The starting design was a 90-residue minibinder that laid its second helix across a hydrophobic face of the target, an HTH arsR-type domain-containing protein from an Omnitrophica bacterium. Every structure and binding outcome here was computed, and none was measured.

Target sequence: MKKEVVHLFKALSNPKRLEIIELLLRKKELPLEKISQKIRLSYKSTSKHLLLLESRGIVIRKQKSLRAFYGINEDRKICLVNILEKAKKI

Starting binder: DELEEELEDDDDDDDDDDDHFLFYLKLFMVVIKEFAEEVKETGKIDREDLEELAKAFKKQAKKAKNAEQRRVAEKFLEEFKDIMEELLAQ

Predicted starting complex, target first:
């Protein structure tokens, strides 16, 4: 495991970013407005978290027409699920 | 551009804080154990990453708000220290 695990921890070290990741693991893709509503943060704060997750390769931003949609990077999905499931068993 | 709403929204519920506090410590323990396995397999330690993980864990553990959370955090901190000592010895 290269430095991927450390980078995942840093991204997961904020409660709201953890909520975003868990939400997107369940819902595949959501627009900013839906994510903001679900995690109870402003659009600006939510966008800031999504930008960090995107910069770390955890979230993929897809432009669909005039709206941006966000989903989990498929290359990270298995690793994220494994880490979260192991943490739940402790 | 105001970040004040983000900070205030993050501090809204004790019950949610309890779940996130413990889950973060568990998540961190998963991360450090996987880091330790990688070190044992490769024989290489990235000490800067290890120090960052140790700092982040201790900072998260200090956020304990009651005696129960503090006791659990101290227990995880001792386990973390045992893993660190094992890595540095071998």
């Amino acid at each position: 495991m290269k430095k991927e695990v450390v980078h995942l921890f840093k991204a997961l070290s904020n409660p709201k970013r953890l909520e975003i990741i868990e939400l997107l693991l369940r819902k595949k893709e959501l627009p900013l407005e839906k994510i903001s509503q679900k995690i109870r943060l402003s659009y600006k704060s939510t966008s800031k978290h999504l930008l960090l997750l995107e910069s770390r390769g955890i979230v993929i931003r897809k432009q669909k027409s005039l709206r941006a949609f966000y989903g989990i990077n498929e290359d990270r999905k298995i690793c994220l699920v494994n880490i979260l499931e192991k943490a739940k068993k402790i | 551009d105001e970040l004040e709403e983000e900070l205030e929204d993050d501090d809204d519920d004790d019950d949610d804080d309890d779940d996130h506090f413990l889950f973060y410590l568990k998540l961190f323990m998963v991360v450090i154990k996987e880091f330790a396995e990688e070190v044992k397999e490769t024989g290489k330690i990235d000490r800067e990453d290890l120090e960052e993980l140790a700092k982040a864990f201790k900072k998260q553990a200090k956020k304990a708000k009651n005696a129960e959370q503090r006791r659990v955090a101290e227990k995880f901190l001792e386990e973390f220290k045992d893993i660190m000592e094992e890595l540095l010895a071998q």

From that helix, Phe23 and Tyr24 rested on the target's Leu18, with Tyr24 also hydrogen bonding to the backbone of Leu12 and Asn14. Lys26, Leu27 and Val30 gathered around the target's Ala87. The binder's Phe28 and Val31, along with Leu53 and Ala56 from helix 3, surrounded the target's Phe9. At the edges, the binder's Glu34, Asp46 and Glu52 formed salt bridges to the target's Lys86, Lys3 and Lys10, respectively.

All mutations were in the binder. Each variant was built from the best design so far, called the reference, and compared with it.

## Variant 1: D1Y and K26R

With D1Y and K26R, the predicted interface became weaker. Asp1 had no lasting contact with the target, while Lys26 lay against the target's Ala87 and Ile90. Arginine keeps the charge but ends in a broader group that may fit less well there. The variant could not be placed reliably, so the cause stayed uncertain.

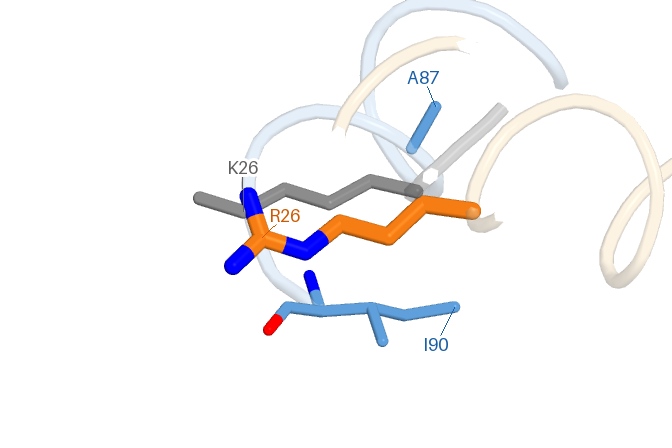
K26R beside the target's Ala87 and Ile90, with the old side chain in gray, the new one in orange and target residues in blue. Dashes in these pictures mark polar contacts in a single prediction; the description keeps to bonds found in a majority of the models.

## Variant 2: F23Y and V30Q

Under F23Y and V30Q, predicted affinity moved downward. Phe23 had touched the target's Leu18, Leu84, Ala87 and Lys88, and Val30 had touched Ile83, Lys86 and Ala87. No dependable complex emerged. Both mutations brought polar groups to largely nonpolar surfaces, where shedding water may have cost more than it returned.

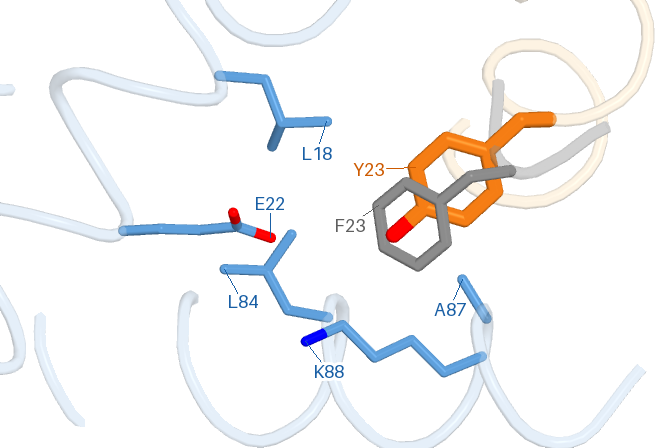
F23Y with the target's Leu18, Glu22, Leu84, Ala87 and Lys88.

## Variant 3: E5D and K26Y

I'd call E5D with K26Y a heavy loser for predicted binding. Glu5 was outside the interface, so suspicion fell on trading the flexible Lys26 for a rigid ring beside the target's Ala87 and Ile90. The model gave no trustworthy arrangement in which to check that idea.

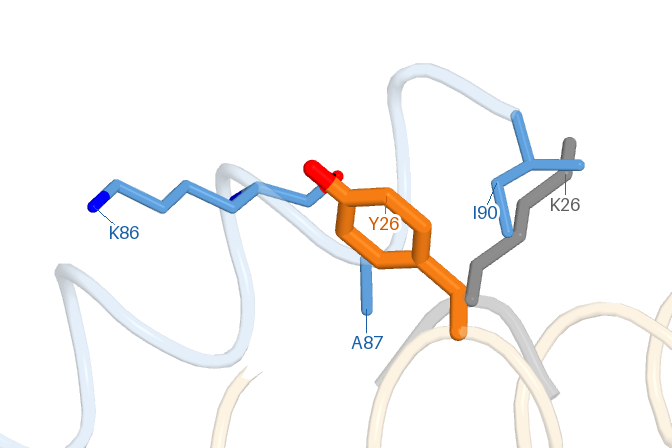
K26Y near the target's Lys86, Ala87 and Ile90.

## Variant 4: D49F and F57M

D49F and F57M in the binder strengthened predicted binding. Asp49 had put a charge against the target's nonpolar Val6, whereas Phe49 covered both Val6 and Phe9, a plausible source of the gain. Position 57 held no stable target contact in either form. The binder shifted, and its Leu27 and Val30 let go of the target's Ile83. This variant became the reference.

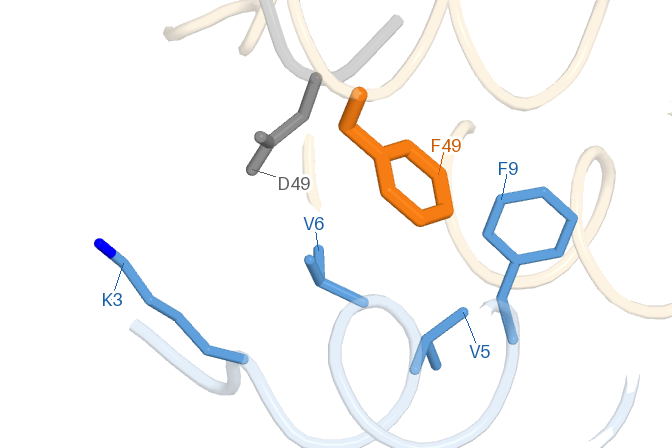
D49F with the target's Lys3, Val5, Val6 and Phe9.

## Variant 5: L27I and V31F

L27I and V31F strengthened modelled binding. Val31 had reached only the target's Val5 and Phe9, but Phe31 extended to Leu8, Leu12 and Ile83 too, apparently filling a hydrophobic hollow. Residue 27 traded the target's Leu12 and Ala87 for Leu18 and Leu84.

As the binder moved, its His20 gained a hydrogen bond to the target's Glu22, and its Lys26 lost one to the backbone of Ile90. The ring at 31 looked like the larger contribution, though it was not tested alone. Both mutations entered the reference.

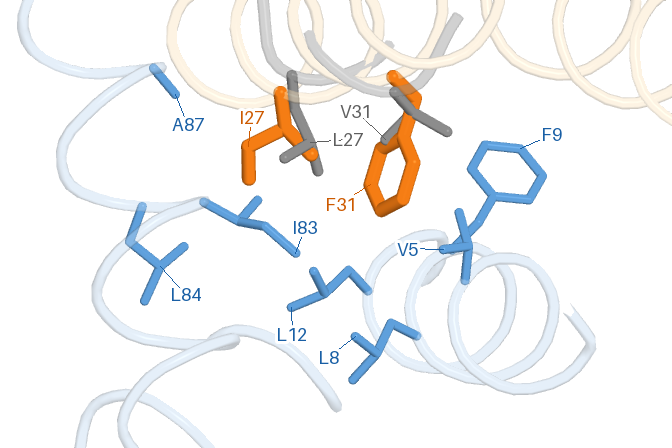
V31F and L27I among the target's Val5, Leu8, Phe9, Leu12, Ile83, Leu84 and Ala87.

## Variant 6: F49Q and L53F

Carrying F49Q and L53F, the binder was predicted to bind less readily. Phe49 had covered the target's Met1, Val6 and Phe9, while Gln49 kept only Val6. Phe53 touched Phe9 just as leucine had, so the second ring apparently did not replace the first. The binder's Tyr24 also swapped its backbone hydrogen bond from the target's Leu12 to Pro15.

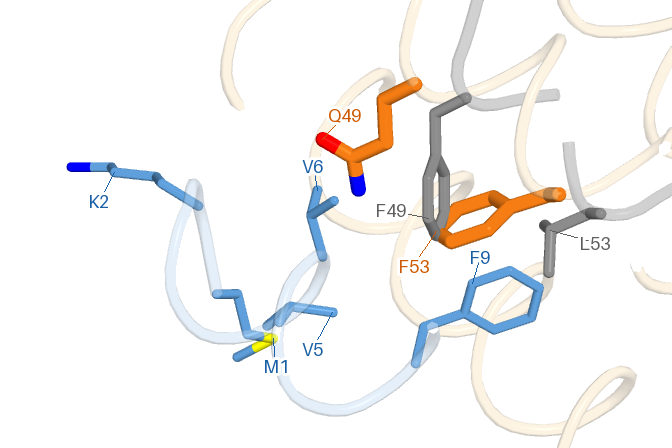
F49Q and L53F with the target's Met1, Lys2, Val5, Val6 and Phe9.

## Variant 7: K26R and D46N

With K26R and D46N, the computed interface weakened. Arg26 kept lysine's contacts with the target's Ala87 and Ile90, but Asn46 lost the contact that aspartate had made with Met1. The binder's Tyr24 also lost its hold on the target's Leu12. Removing a negative charge near the target's lysine-rich N-terminus may have contributed, although K26R could share the blame.

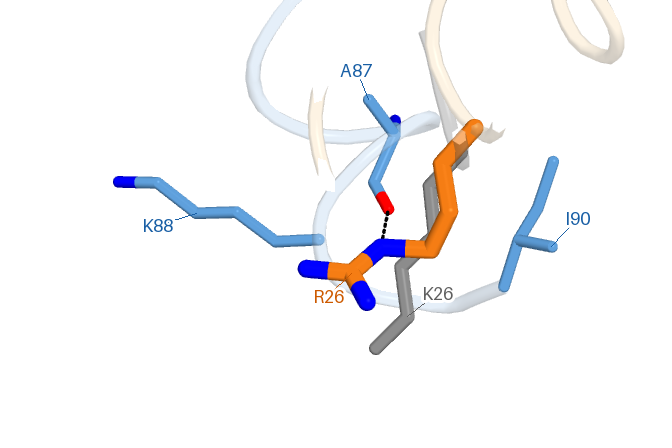
K26R beside the target's Ala87, Lys88 and Ile90.

## Variant 8: K26A and F76L

Under K26A and F76L, expected affinity fell. Ala26 still met the target's Ala87 and Ile90, but Leu76 only grazed Ile90, which Phe76 had leaned against. Shrinking both side chains probably left that residue less well covered, despite a regained contact between the binder's Val30 and the target's Ile83.

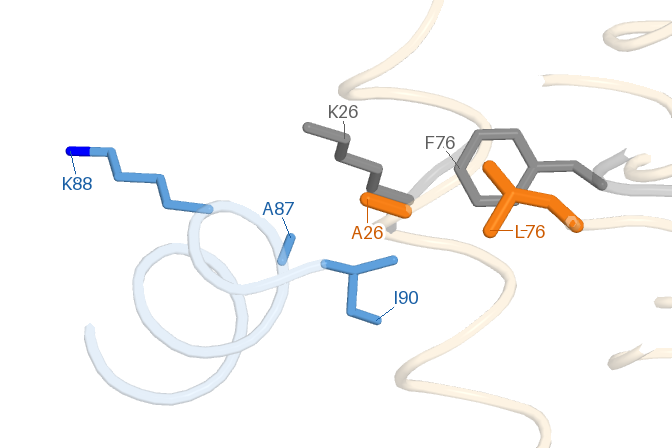
K26A and F76L around the target's Ala87, Lys88 and Ile90.

## Variant 9: I27W and L53M

I'd rate I27W with L53M a major loss for predicted binding. Ile27 had sat against the target's Leu18 and Leu84, and Leu53 against Phe9. The variant found no convincing placement. Tryptophan may have been too bulky for the middle of the interface, though the more flexible methionine could also have mattered.

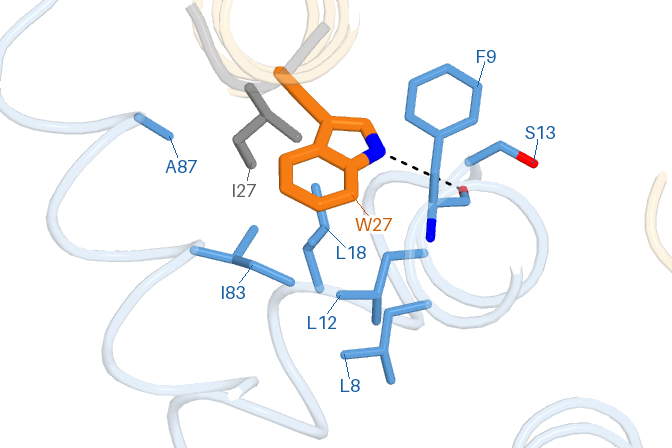
I27W among the target's Leu8, Phe9, Leu12, Ser13, Leu18, Ile83 and Ala87.

## Variant 10: V30I and E38I

V30I and E38I in the binder sharply weakened predicted binding. Val30 had fitted against the target's Lys86 and Ala87, and Glu38 had hydrogen bonded to the backbone of Met1. An isoleucine side chain cannot make that bond, and the extra carbon at 30 may have crowded the target. With the complex so uncertain, both explanations remained guesses.

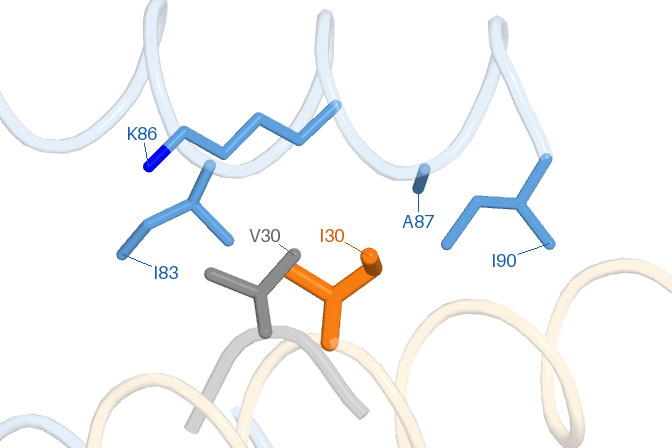
V30I with the target's Ile83, Lys86, Ala87 and Ile90.

## Variant 11: I27L and K63W

I27L and K63W strengthened computed binding. Back to leucine, residue 27 left the target's Leu18 and Leu84 and returned to Leu12 and Ala87. The binder's Lys26 recovered its hydrogen bond to the backbone of Ile90, while His20 lost its bond to the target's Glu22.

Lys63 had only brushed the target's Pro15, and Trp63 made no persistent contact, so any benefit from it was not evident at the interface. This variant became the reference, and the reversal suggested that the gain in variant 5 had owed more to Phe31.

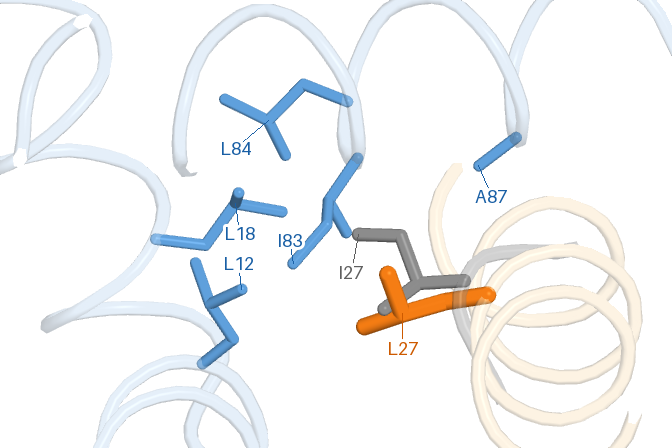
I27L among the target's Leu12, Leu18, Ile83, Leu84 and Ala87.

## Variant 12: D17E and F31K

Given D17E and F31K, the binder was expected to bind far less readily. Asp17 lay in a loop outside the interface, but Phe31 had been nestled among the target's Val5, Leu8, Phe9, Leu12 and Ile83. No reliable complex formed in the model, most likely because that hollow offered nothing to offset a buried charge.

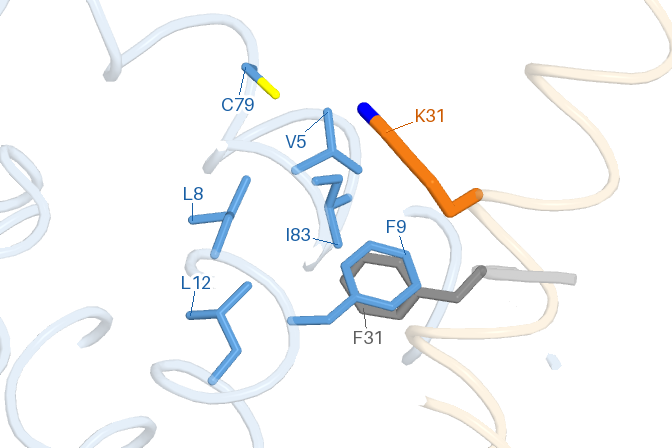
F31K among the target's Val5, Leu8, Phe9, Leu12, Cys79 and Ile83.

## Variant 13: E2N and D46G

With E2N and D46G, the predicted interface became much weaker. Neither Glu2 nor Asp46 held a regular target contact in the reference, and the variant's placement was unresolved, so contacts did not explain the drop. Glycine may have loosened the loop leading into helix 3.

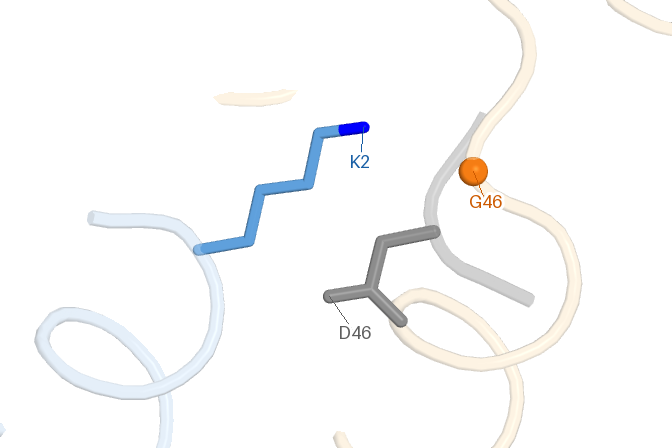
D46G near the target's Lys2.

## Variant 14: E5W and F49L

Under E5W and F49L, modelled affinity dropped steeply. Position 5 stayed out of the interface. Leu49 kept the target's Val6 and picked up Met1, but lost Phe9, and the binder shifted. Like glutamine earlier, leucine missed that aromatic neighbor, suggesting that the position needed a ring's reach and shape as well as hydrophobicity.

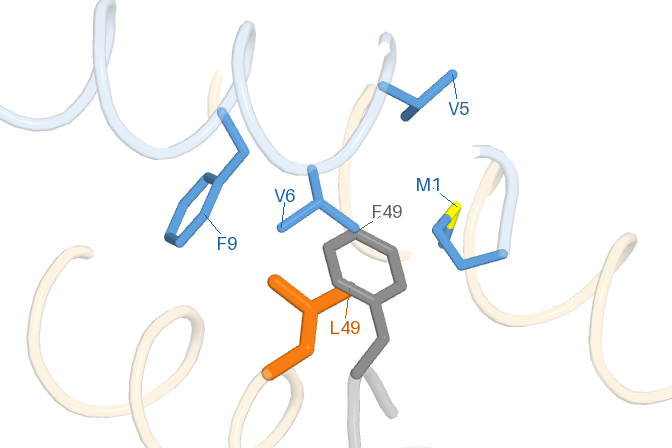
F49L with the target's Met1, Val5, Val6 and Phe9.

## Variant 15: D46E and E52K

I'd call D46E with E52K a serious setback for predicted binding. Glu46 gained a contact with the target's Lys2. Glu52 had skimmed Phe9 and Lys10, whereas Lys52 stood clear, perhaps repelled by Lys10. The binder moved, breaking the hydrogen bonds from Tyr24 to the target's Leu12 and from Lys26 to Ile90, and pulling Phe49 off Phe9.

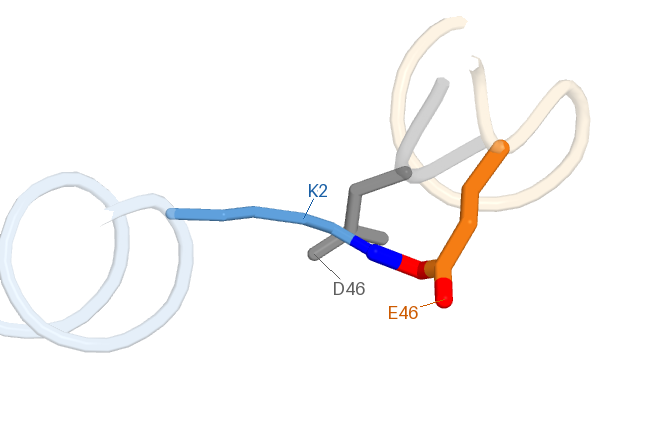
D46E beside the target's Lys2.

## Variant 16: D46N and E52M

D46N and E52M in the binder greatly weakened predicted binding. Asn46 now touched the target's Met1, and Met52 settled against Val6, Phe9 and Lys10. But the binder shifted, and the target's Ile90 lost both its hydrogen bond from Lys26 and its contact with Phe76. The new contacts apparently could not make up for this, or for removing two negative charges near the target's lysines.

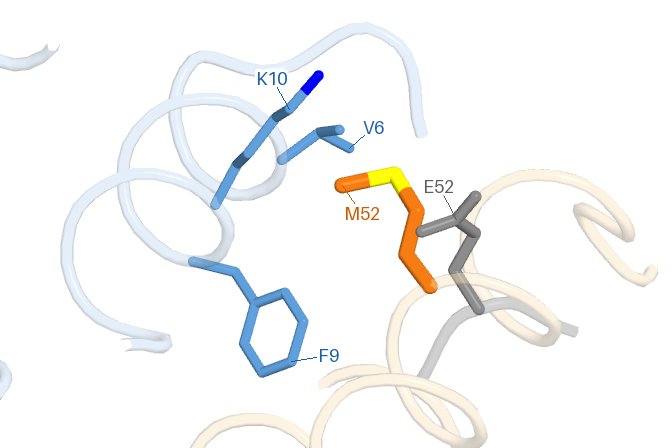
E52M with the target's Val6, Phe9 and Lys10.

## Variant 17: K33Q and K44W

K33Q and K44W left predicted binding essentially unchanged. Gln33 just brushed the target's Ile90, as lysine had, and loop position 44 stayed out of contact. Both sites seemed too peripheral for these changes to matter, and the reference stood.

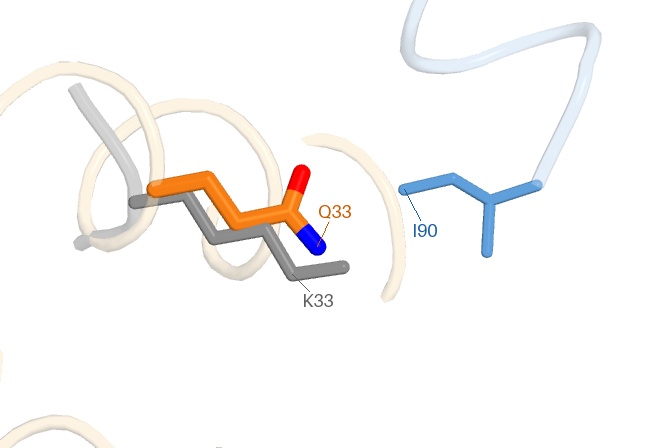
K33Q near the target's Ile90.

## Variant 18: E8G and D46F

With E8G and D46F, the binder was predicted to bind much less readily. Neither original residue had a firm target contact, and the variant could not be positioned with any certainty. Glycine may have destabilized helix 1, or the loop may have depended on its aspartate.

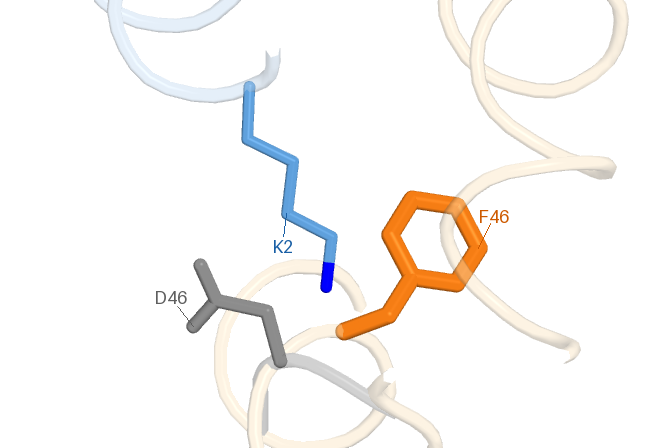
D46F near the target's Lys2, with the variant laid onto the earlier design's pose.

## The final design

The best design was variant 11, which carried V31F, D49F, F57M and K63W, with Leu27 restored. Its interface was modelled with confidence, and its predicted binding was far better than that of the start.

Final binder: DELEEELEDDDDDDDDDDDHFLFYLKLFMVFIKEFAEEVKETGKIDREFLEELAKAMKKQAKWAKNAEQRRVAEKFLEEFKDIMEELLAQ

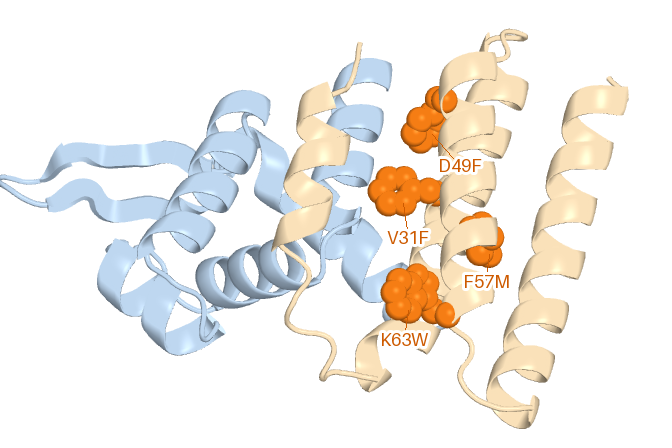
The whole final complex, with the target in pale blue, the binder in pale orange and side chains that differ from the start as orange spheres.

## What this target wants

The predictions favored hydrophobic coverage around the target's Phe9. That meant phenylalanine at binder position 31, reaching in toward Leu8, Leu12 and Ile83, and another at 49, spanning Val6 and Phe9. The binder's Phe28, Leu53 and Ala56 completed the surround.

Further along, they favored Phe23, a medium aliphatic residue at 27 and a small one at 30, all meeting the target's Ala87, with Lys26 and Phe76 covering Ile90. Polar anchors came from Tyr24, bonded to the backbone of the target's Leu12 and Asn14, from Lys26, bonded to that of Ile90, and from Glu34, paired with Lys86.

Because mutations came in pairs, individual preferences remain inferences. The models argued against charge at 31, a very large ring at 27, added polarity at 23 and 30, and giving up the ring at 49. They also favored leaving Lys26, Asp46 and Glu52 alone: every variant that replaced one was predicted to bind worse, even when the new side chain gained contacts.